A nanobody against a DUF2513 domain-containing protein from Bacillaceae

The nanobody covers a largely helical surface of this target, where an exposed tryptophan and a few hydrophobic side chains lie among acidic and basic ones. All structures and effects described here come from computer prediction, not from experiment.

Target sequence: MKLNHDCVRALLLVVEDDTSGGYLFLRHLKAAPSLSAYSDDEILYTASKLREAGFVHAKPVRGSNKIMDMVISEITWEGHEFLDNIRDHKVWKATKEATSKVASTSITIVADVAKSYISKKLGLS

Starting nanobody: QVQLQESGGGLVQAGGSLTLSCAVSGLTGTIIALGWFRQAPGKEREFVAAIRASGGRKYYTDSVKGRFTISRDNAKNTVFLQMNSLKPEDTAVYYCAAKVYILAPSLDFPGPQWYWGQGTQVTVSS

Folding the sequences together gives this model.
């Protein structure tokens, strides 16, 4: 499955906006309007890649040879650094354009590009 | 012009305690996070602790968990670092940091940026 970077950004925003202090399961993620267009498999895949990148703390729930759910507890410090950079729509659009190979580009590369774009636009060498 | 003023550094014996404080002034944007970084001789500046403005979530590097506590006085834009059970390896220059969304003249959008204080020396003797 190819990583959908818009699903990455939407998922992080949903986790950040949750004020319950509890764990988020697939059923909670699916209920969010911004994630309603993504399949269960795409949401689970996205969550797994965010976990692998160290951007969320989460535990997979496995059955047989398949991830059945993802229990998300929080966004990590590194996840917040990334989300803060990509929250602005103009930054996000520019980041996606700069990573023109977006479907095969890892979350960590996307994060580095977003950081570099902001640094350049602020006049920081 | 965002300015940060640290205080509370000094010399302390191992096992002792210090409280660092930092006042943030000159804001032209929205604070996203306040925190502390440190730099030991010959090492790169490293993250120590931060508190996010929205929700007050606190983050710590592993080596200080259970010993250091970050807190904030929202009314005064002041952040504190309580350092207990200090060890010689905690010896460093401690930098206050503020992450701020600011609209710069060269930008057509708000961009997040870290601003740094000048640093305060903390020395832990055995």
């Amino acid at each position: 499955m190819k990583l959908n970077h818009d699903c990455v950004r939407a998922l992080l925003l949903v986790v950040e906006d949750d004020t319950s202090g509890g764990y988020l399961f697939l059923r909670h993620l699916k209920a969010a309007p911004s994630l309603s267009a993504y399949s269960d498999d795409e949401i689970l895949y996205t969550a797994s890649k965010l976990r692998e990148a160290g951007f969320v703390h989460a535990k997979p729930v496995r059955g047989s040879n398949k991830i059945m759910d993802m229990v998300i507890s929080e966004i990590t410090w590194e996840g917040h650094e990334f989300l803060d950079n990509i929250r602005d729509h103009k930054v996000w659009k520019a980041t996606k354009e700069a990573t023109s190979k977006v479907a095969s580009t890892s979350i960590t590369i996307v994060a580095d590009v977003a950081k570099s774009y902001i640094s350049k636009k602020l006049g920081l060498s | 012009q965002v300015q940060l003023q640290e205080s509370g550094g000094g010399l302390v014996q191992a096992g002792g305690s210090l409280t660092l404080s930092c006042a943030v002034s000159g804001l032209t944007g929205t604070i996203i996070a306040l925190g502390w970084f440190r730099q030991a001789p010959g090492k790169e500046r490293e993250f120590v602790a931060a508190i996010r403005a929205s929700g007050g979530r606190k983050y710590y590097t592993d080596s200080v968990k259970g010993r250091f506590t970050i807190s904030r006085d929202n009314a005064k834009n002041t952040v504190f670092l309580q350092m207990n059970s200090l060890k010689p390896e905690d010896t460093a220059v401690y930098y206050c940091a503020a992450k701020v969304y600011i609209l710069a003249p060269s930008l057509d959008f708000p961009g997040p940026q870290w601003y740094w204080g000048q640093g305060t020396q903390v020395t832990v003797s055995s």

Residues are numbered sequentially along each chain, not by an antibody scheme. Mutations are always in the binder. Each mutant is made from, and compared with, the current lead, which is initially the starting nanobody.

Is the predicted binding of P110S, in CDR3, stronger or weaker?

Result: Stronger, and the mutant becomes the current lead. Proline only grazes target D88, whereas serine hydrogen-bonds to it through both backbone and side chain. Proline lacks a backbone NH and a hydroxyl, which probably explains the gain. Binder F109 also shifts from target D88 toward L122, and binder Y101 loses hydrogen bonds to target D84 and R87.

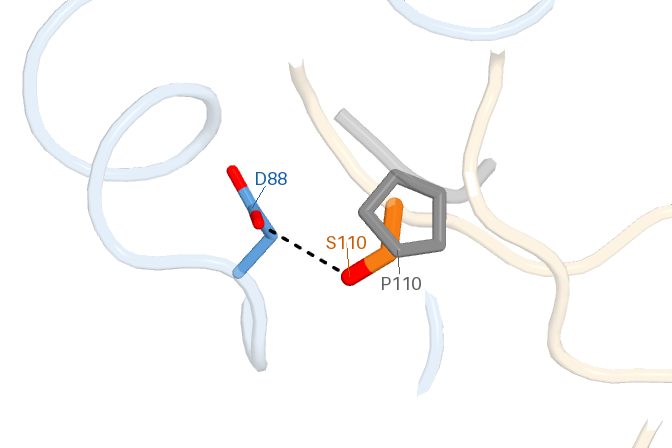
P110S beside target D88, with the old side chain gray, the new one orange and target residues blue. Dashes in these pictures mark polar contacts in a single prediction; a bond that most other predictions lack is treated as absent in the text.

Is R52K + L107R bad news for predicted binding?

Result: Yes, it suffers, and the lead stands. In CDR2, lysine keeps arginine's salt bridge to target D84 but loses its hydrogen bond to H80. In CDR3, leucine rests against target K121, while arginine finds no stable partner, perhaps because like charges repel. Either mutation could be responsible.

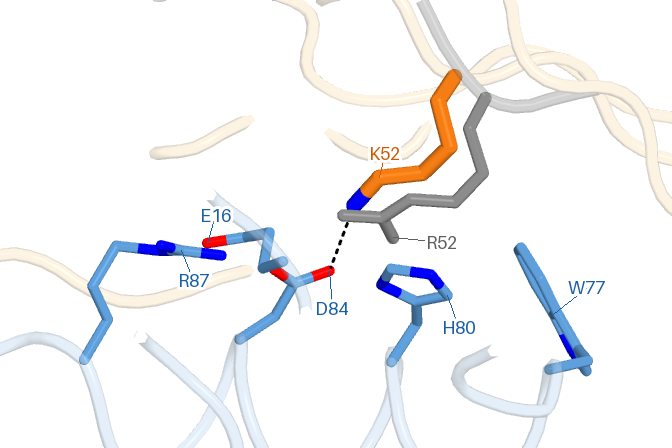
R52K with target E16, W77, H80, D84 and R87.

Would you keep I32P or drop it?

Result: Drop it; predicted binding falls sharply. This CDR1 isoleucine lies against target D84, and with proline the complex cannot be modelled reliably. Proline's rigid ring may distort the loop.

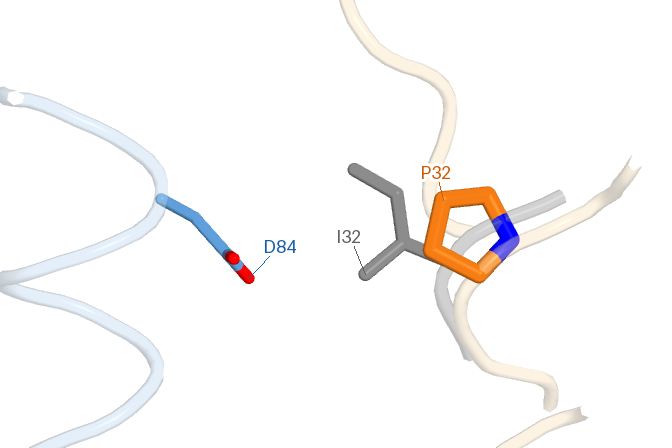
I32P laid onto the earlier design's pose, near target D84.

Which word fits the predicted binding of S110E + P112D: stronger or weaker?

Result: Weaker, by a wide margin, with no dependable binding position. In the lead, serine bonds to target D88, and the CDR3 proline nestles against target D84, N85 and I118. Placing acids beside these target aspartates plausibly causes repulsion.

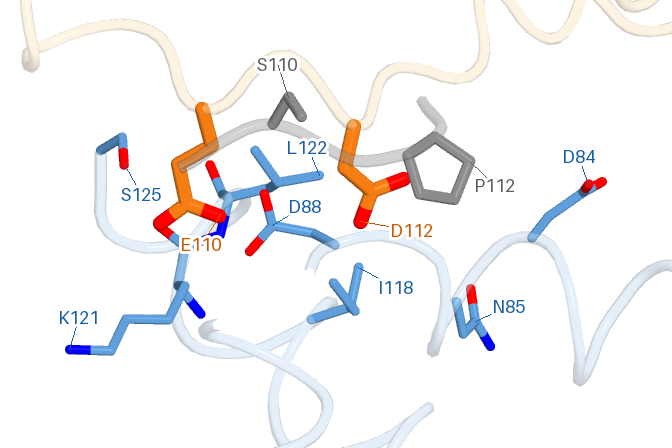
S110E + P112D laid onto the earlier design's pose, with target D84, N85, D88 and I118.

Does Y59T + S110R spell trouble for predicted binding?

Result: Yes, serious trouble, and the binder's placement becomes uncertain. The CDR2 tyrosine lies across target T76, W77 and H80, hydrogen-bonding to H80 and the I75 backbone. Threonine is probably too short to do this, and arginine may not fit serine's place by target D88, despite its complementary charge.

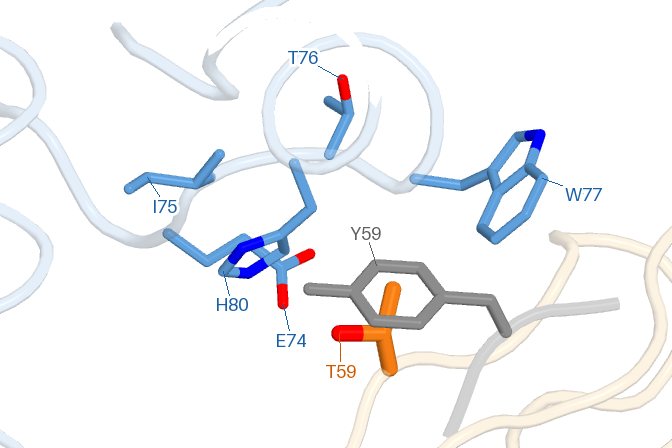
Y59T with target I75, T76, W77 and H80.

Should I32R + Y59I be kept or dropped?

Result: Dropped; binding is predicted to be much weaker, and no trustworthy arrangement emerges. Arginine could in principle pair with target D84, which binder I32 touches, but may be too long. Isoleucine at 59 lacks the ring and hydroxyl that tyrosine presents to target I75 through H80.

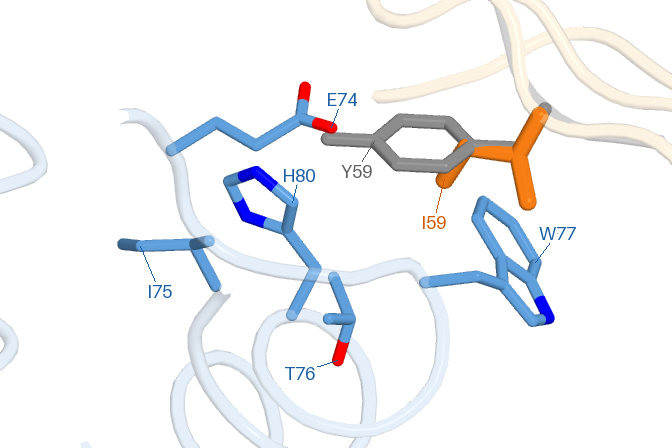
Y59I laid onto the earlier design's pose, with target I75, T76, W77 and H80.

Is R52Y + S110Y expected to bind more strongly or more weakly?

Result: Far more weakly, and the model cannot settle on a complex. Tyrosine at 52 cannot reproduce arginine's salt bridge to target D84, and at 110 it may crowd the close approach to target D88.

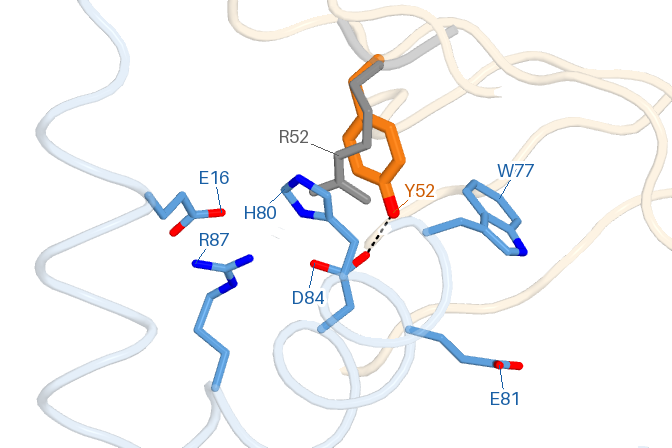
R52Y with target E16, H80, D84 and R87.

Is D108G + W114R, both in CDR3, bad news?

Result: Yes, predicted binding drops steeply. Glycine gives up aspartate's salt bridge and backbone hydrogen bond to target K90. Arginine trades tryptophan's contact with target W77 for a salt bridge to E81. That new charge pair apparently cannot repay the combined losses.

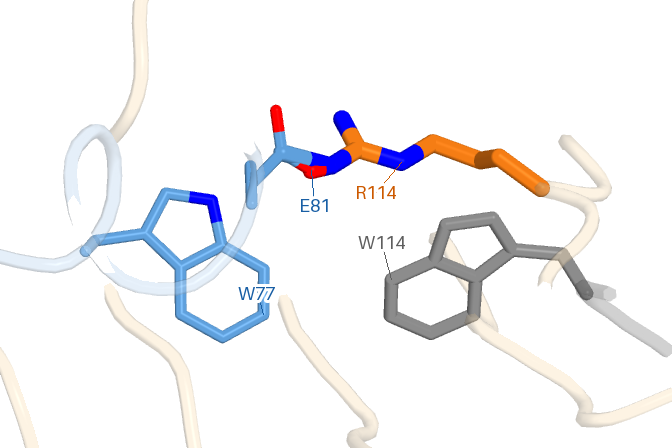
W114R with target W77 and E81.

Would you keep K99V + Y101G or let it go?

Result: Let it go; predicted binding is far poorer, with no credible docked structure. These CDR3 mutations remove lysine's salt bridge to target D84, along with tyrosine's contact with target R87 and its hydrogen bond to the D88 backbone. The smaller replacements probably leave this polar patch uncovered.

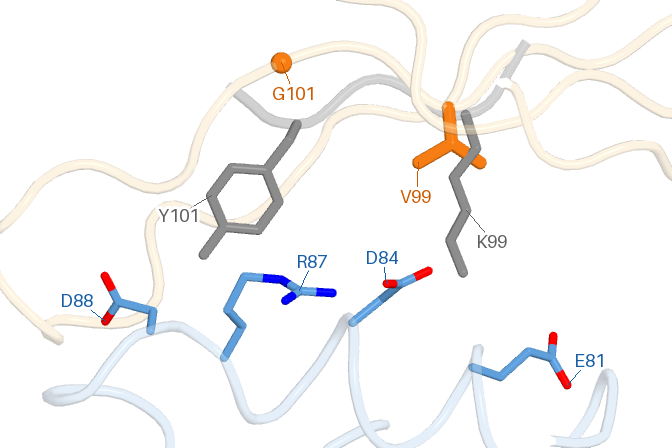
K99V + Y101G laid onto the earlier design's pose, with target D84, R87 and D88.

Stronger or weaker: what is predicted for I32L + S54K?

Result: Stronger, and both mutations join the current lead. Leucine preserves the contact with target D84. In CDR2, serine has no lasting partner, but lysine reaches target D17 for a salt bridge and leans on T19. This added reach is a plausible cause, though neither mutation is tested alone. Binder S110 now bonds to target D88 through its backbone only.

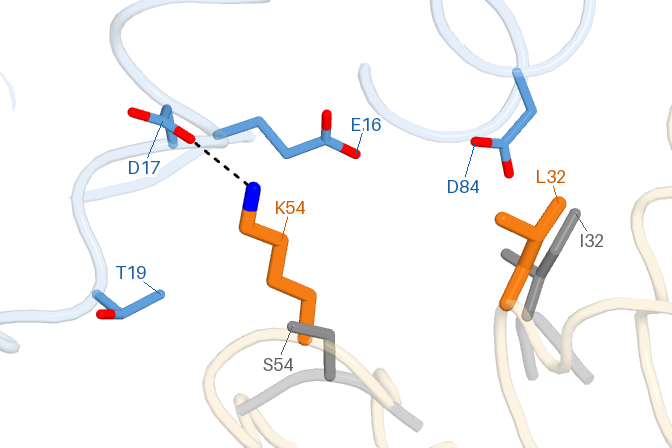
I32L + S54K with target E16, D17, T19 and D84.

Is A53L bad news for predicted binding?

Result: No, it is about neutral, so the lead stays. Neither side chain at this CDR2 position engages the target consistently. Binder R57 loses a hydrogen bond to the backbone of target S73, at little apparent cost.

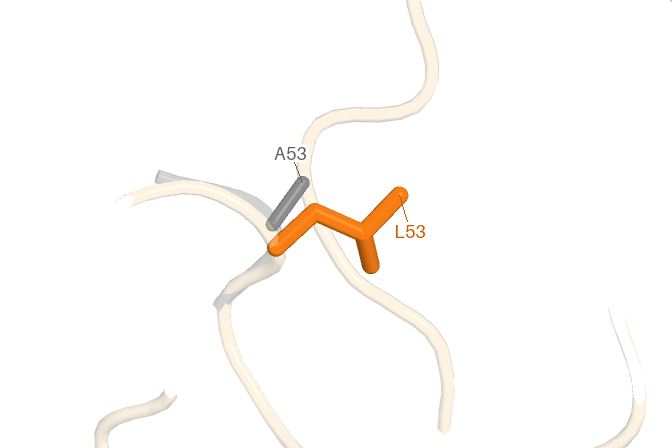
A53L, with no target residue close enough to be drawn.

Keep or drop S110T + P112R?

Result: Drop it; expected binding declines greatly, and the structure becomes doubtful. Threonine adds a branch where serine's backbone meets target D88. Arginine replaces a compact ring against target D84, N85 and I118. With both an acid and a base faring badly at 112, shape may matter more than charge, although position 110 changes in both mutants.

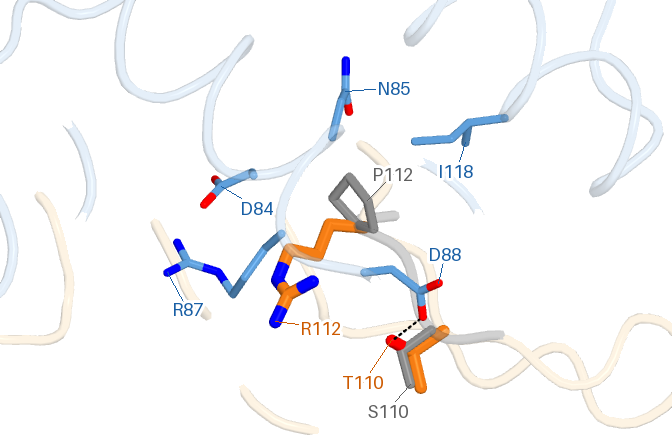
S110T + P112R with target D84, N85, D88 and I118.

Does G55S + Y59S, both in CDR2, strengthen or weaken predicted binding?

Result: It weakens it greatly. Position 55 merely brushes the target, at T19 before and H80 afterward. Serine at 59 still touches target W77 but loses tyrosine's contacts with I75, T76 and H80. Every mutant lacking this tyrosine fares badly, which suggests an anchoring role, though each carries a second mutation.

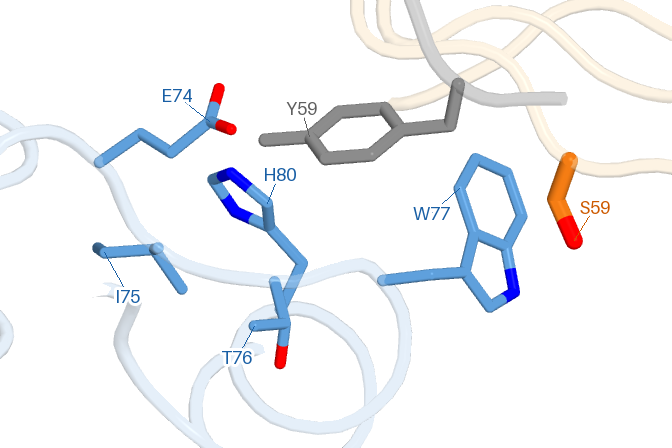
Y59S with target I75, T76, W77 and H80.

Does L107E hurt predicted binding?

Result: No, it makes little difference, and leucine stays. Leucine rests on target K121 and L122, while glutamate only skims K121 and forms no salt bridge. Binder D108 settles against target K90. Leucine's contacts here seem dispensable.

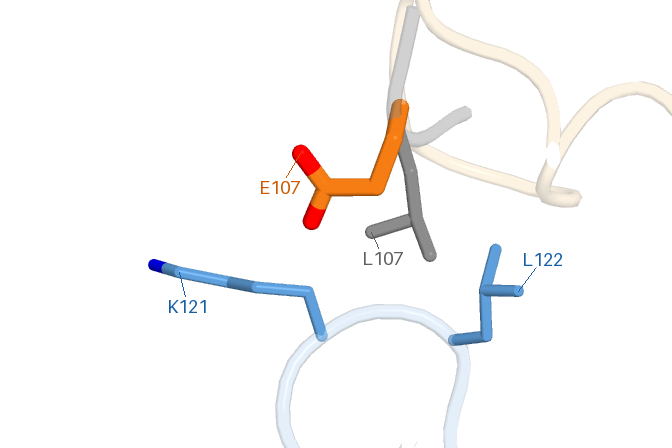
L107E with target K121 and L122.

Would you keep A104I + G111A, both in CDR3, or drop it?

Result: Keep it; predicted binding improves, making this the current lead. Isoleucine reaches target L122, which alanine does not. Position 111 remains at the fringe of target I118. Binder F109 gains contact with target Y117, while binder A33 leaves W77. Extra hydrophobic contact and a stiffer loop could both contribute.

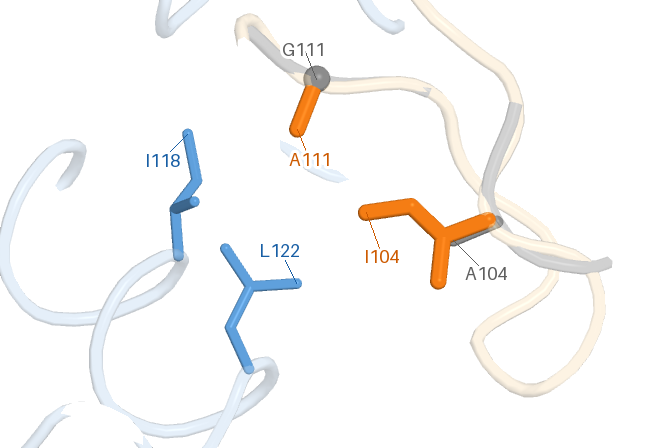
A104I + G111A with target I118 and L122.

Is predicted binding stronger or weaker with F109D + S110D?

Result: Much weaker. The CDR3 phenylalanine fits among target D88, K90, V91, Y117 and K121. Aspartate keeps only the K90 contact and puts a negative charge near D88, while position 110 loses its backbone hydrogen bond to D88. Lost packing and repulsion probably combine.

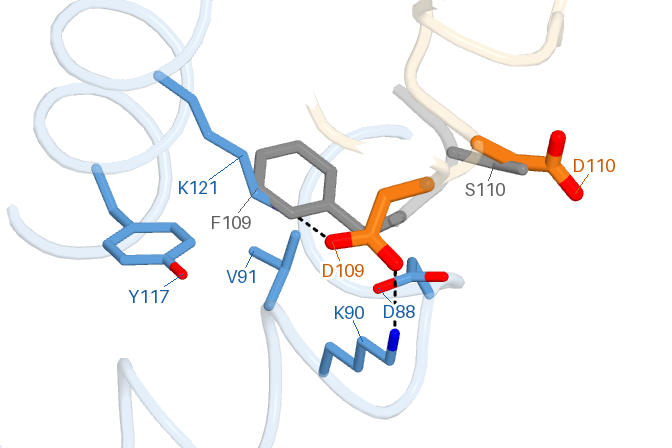
F109D + S110D with target D88, K90, V91, Y117 and K121.

Is R52E + K99W bad news for predicted binding?

Result: Yes, very bad, and no reliable complex is found. In the lead, arginine forms salt bridges with target E16 and D84, and lysine also pairs with D84. The mutant removes both positive charges and brings an acid and a bulky ring to an acidic patch, a likely mismatch.

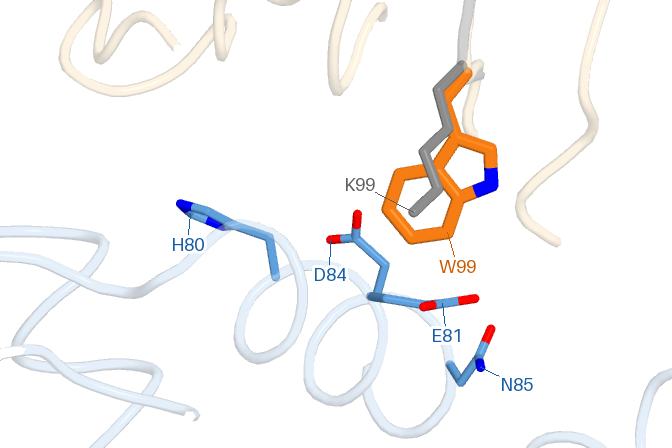
K99W laid onto the earlier design's pose, with target H80, E81, D84 and N85.

The best design overall carries I32L + S54K + A104I + P110S + G111A. Its interface is modelled with confidence, and it is predicted to bind far better than the starting nanobody.

Final nanobody: QVQLQESGGGLVQAGGSLTLSCAVSGLTGTILALGWFRQAPGKEREFVAAIRAKGGRKYYTDSVKGRFTISRDNAKNTVFLQMNSLKPEDTAVYYCAAKVYILIPSLDFSAPQWYWGQGTQVTVSS

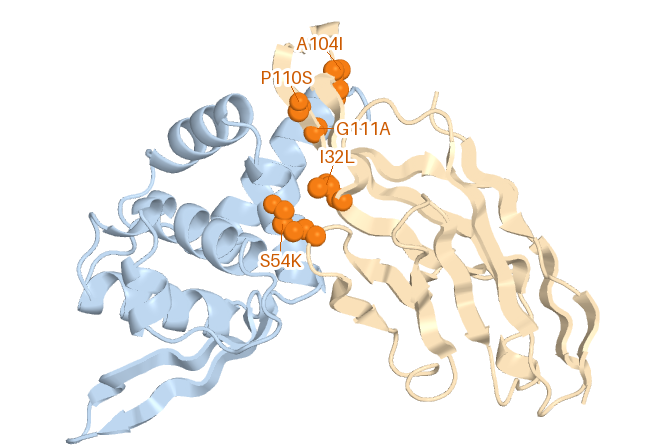
The final complex, with the target pale blue, the binder pale orange and side chains that differ from the start as orange spheres.

The predictions favor a binder that meets the target's acids with well-placed positive charges: R52 and K99 at target D84, R52 also at E16, K54 at D17 and R57 at E74. Binder D108 supplies the opposite charge for target K90. They also favor aromatic cover, with binder Y59 across target I75 through H80, F47 and W114 on target W77, Y101 by target R87, and F109 against target V91 and Y117. Aliphatic side chains suit binder position 32, by target D84, and position 104, by target L122. The CDR3 stretch beside target D88 appears to want compact residues: serine at 110, with its backbone NH available, followed by alanine and proline.

Binder positions 53 and 107 tolerate leucine and glutamate, respectively, without benefit. The predictions argue against proline at 32, acids facing target D84 or D88, bulk at 110 or 112, and shrinking the aromatic side chains. Apart from the proline warning, these cautions rest on paired mutations, so the cost of each alone remains uncertain.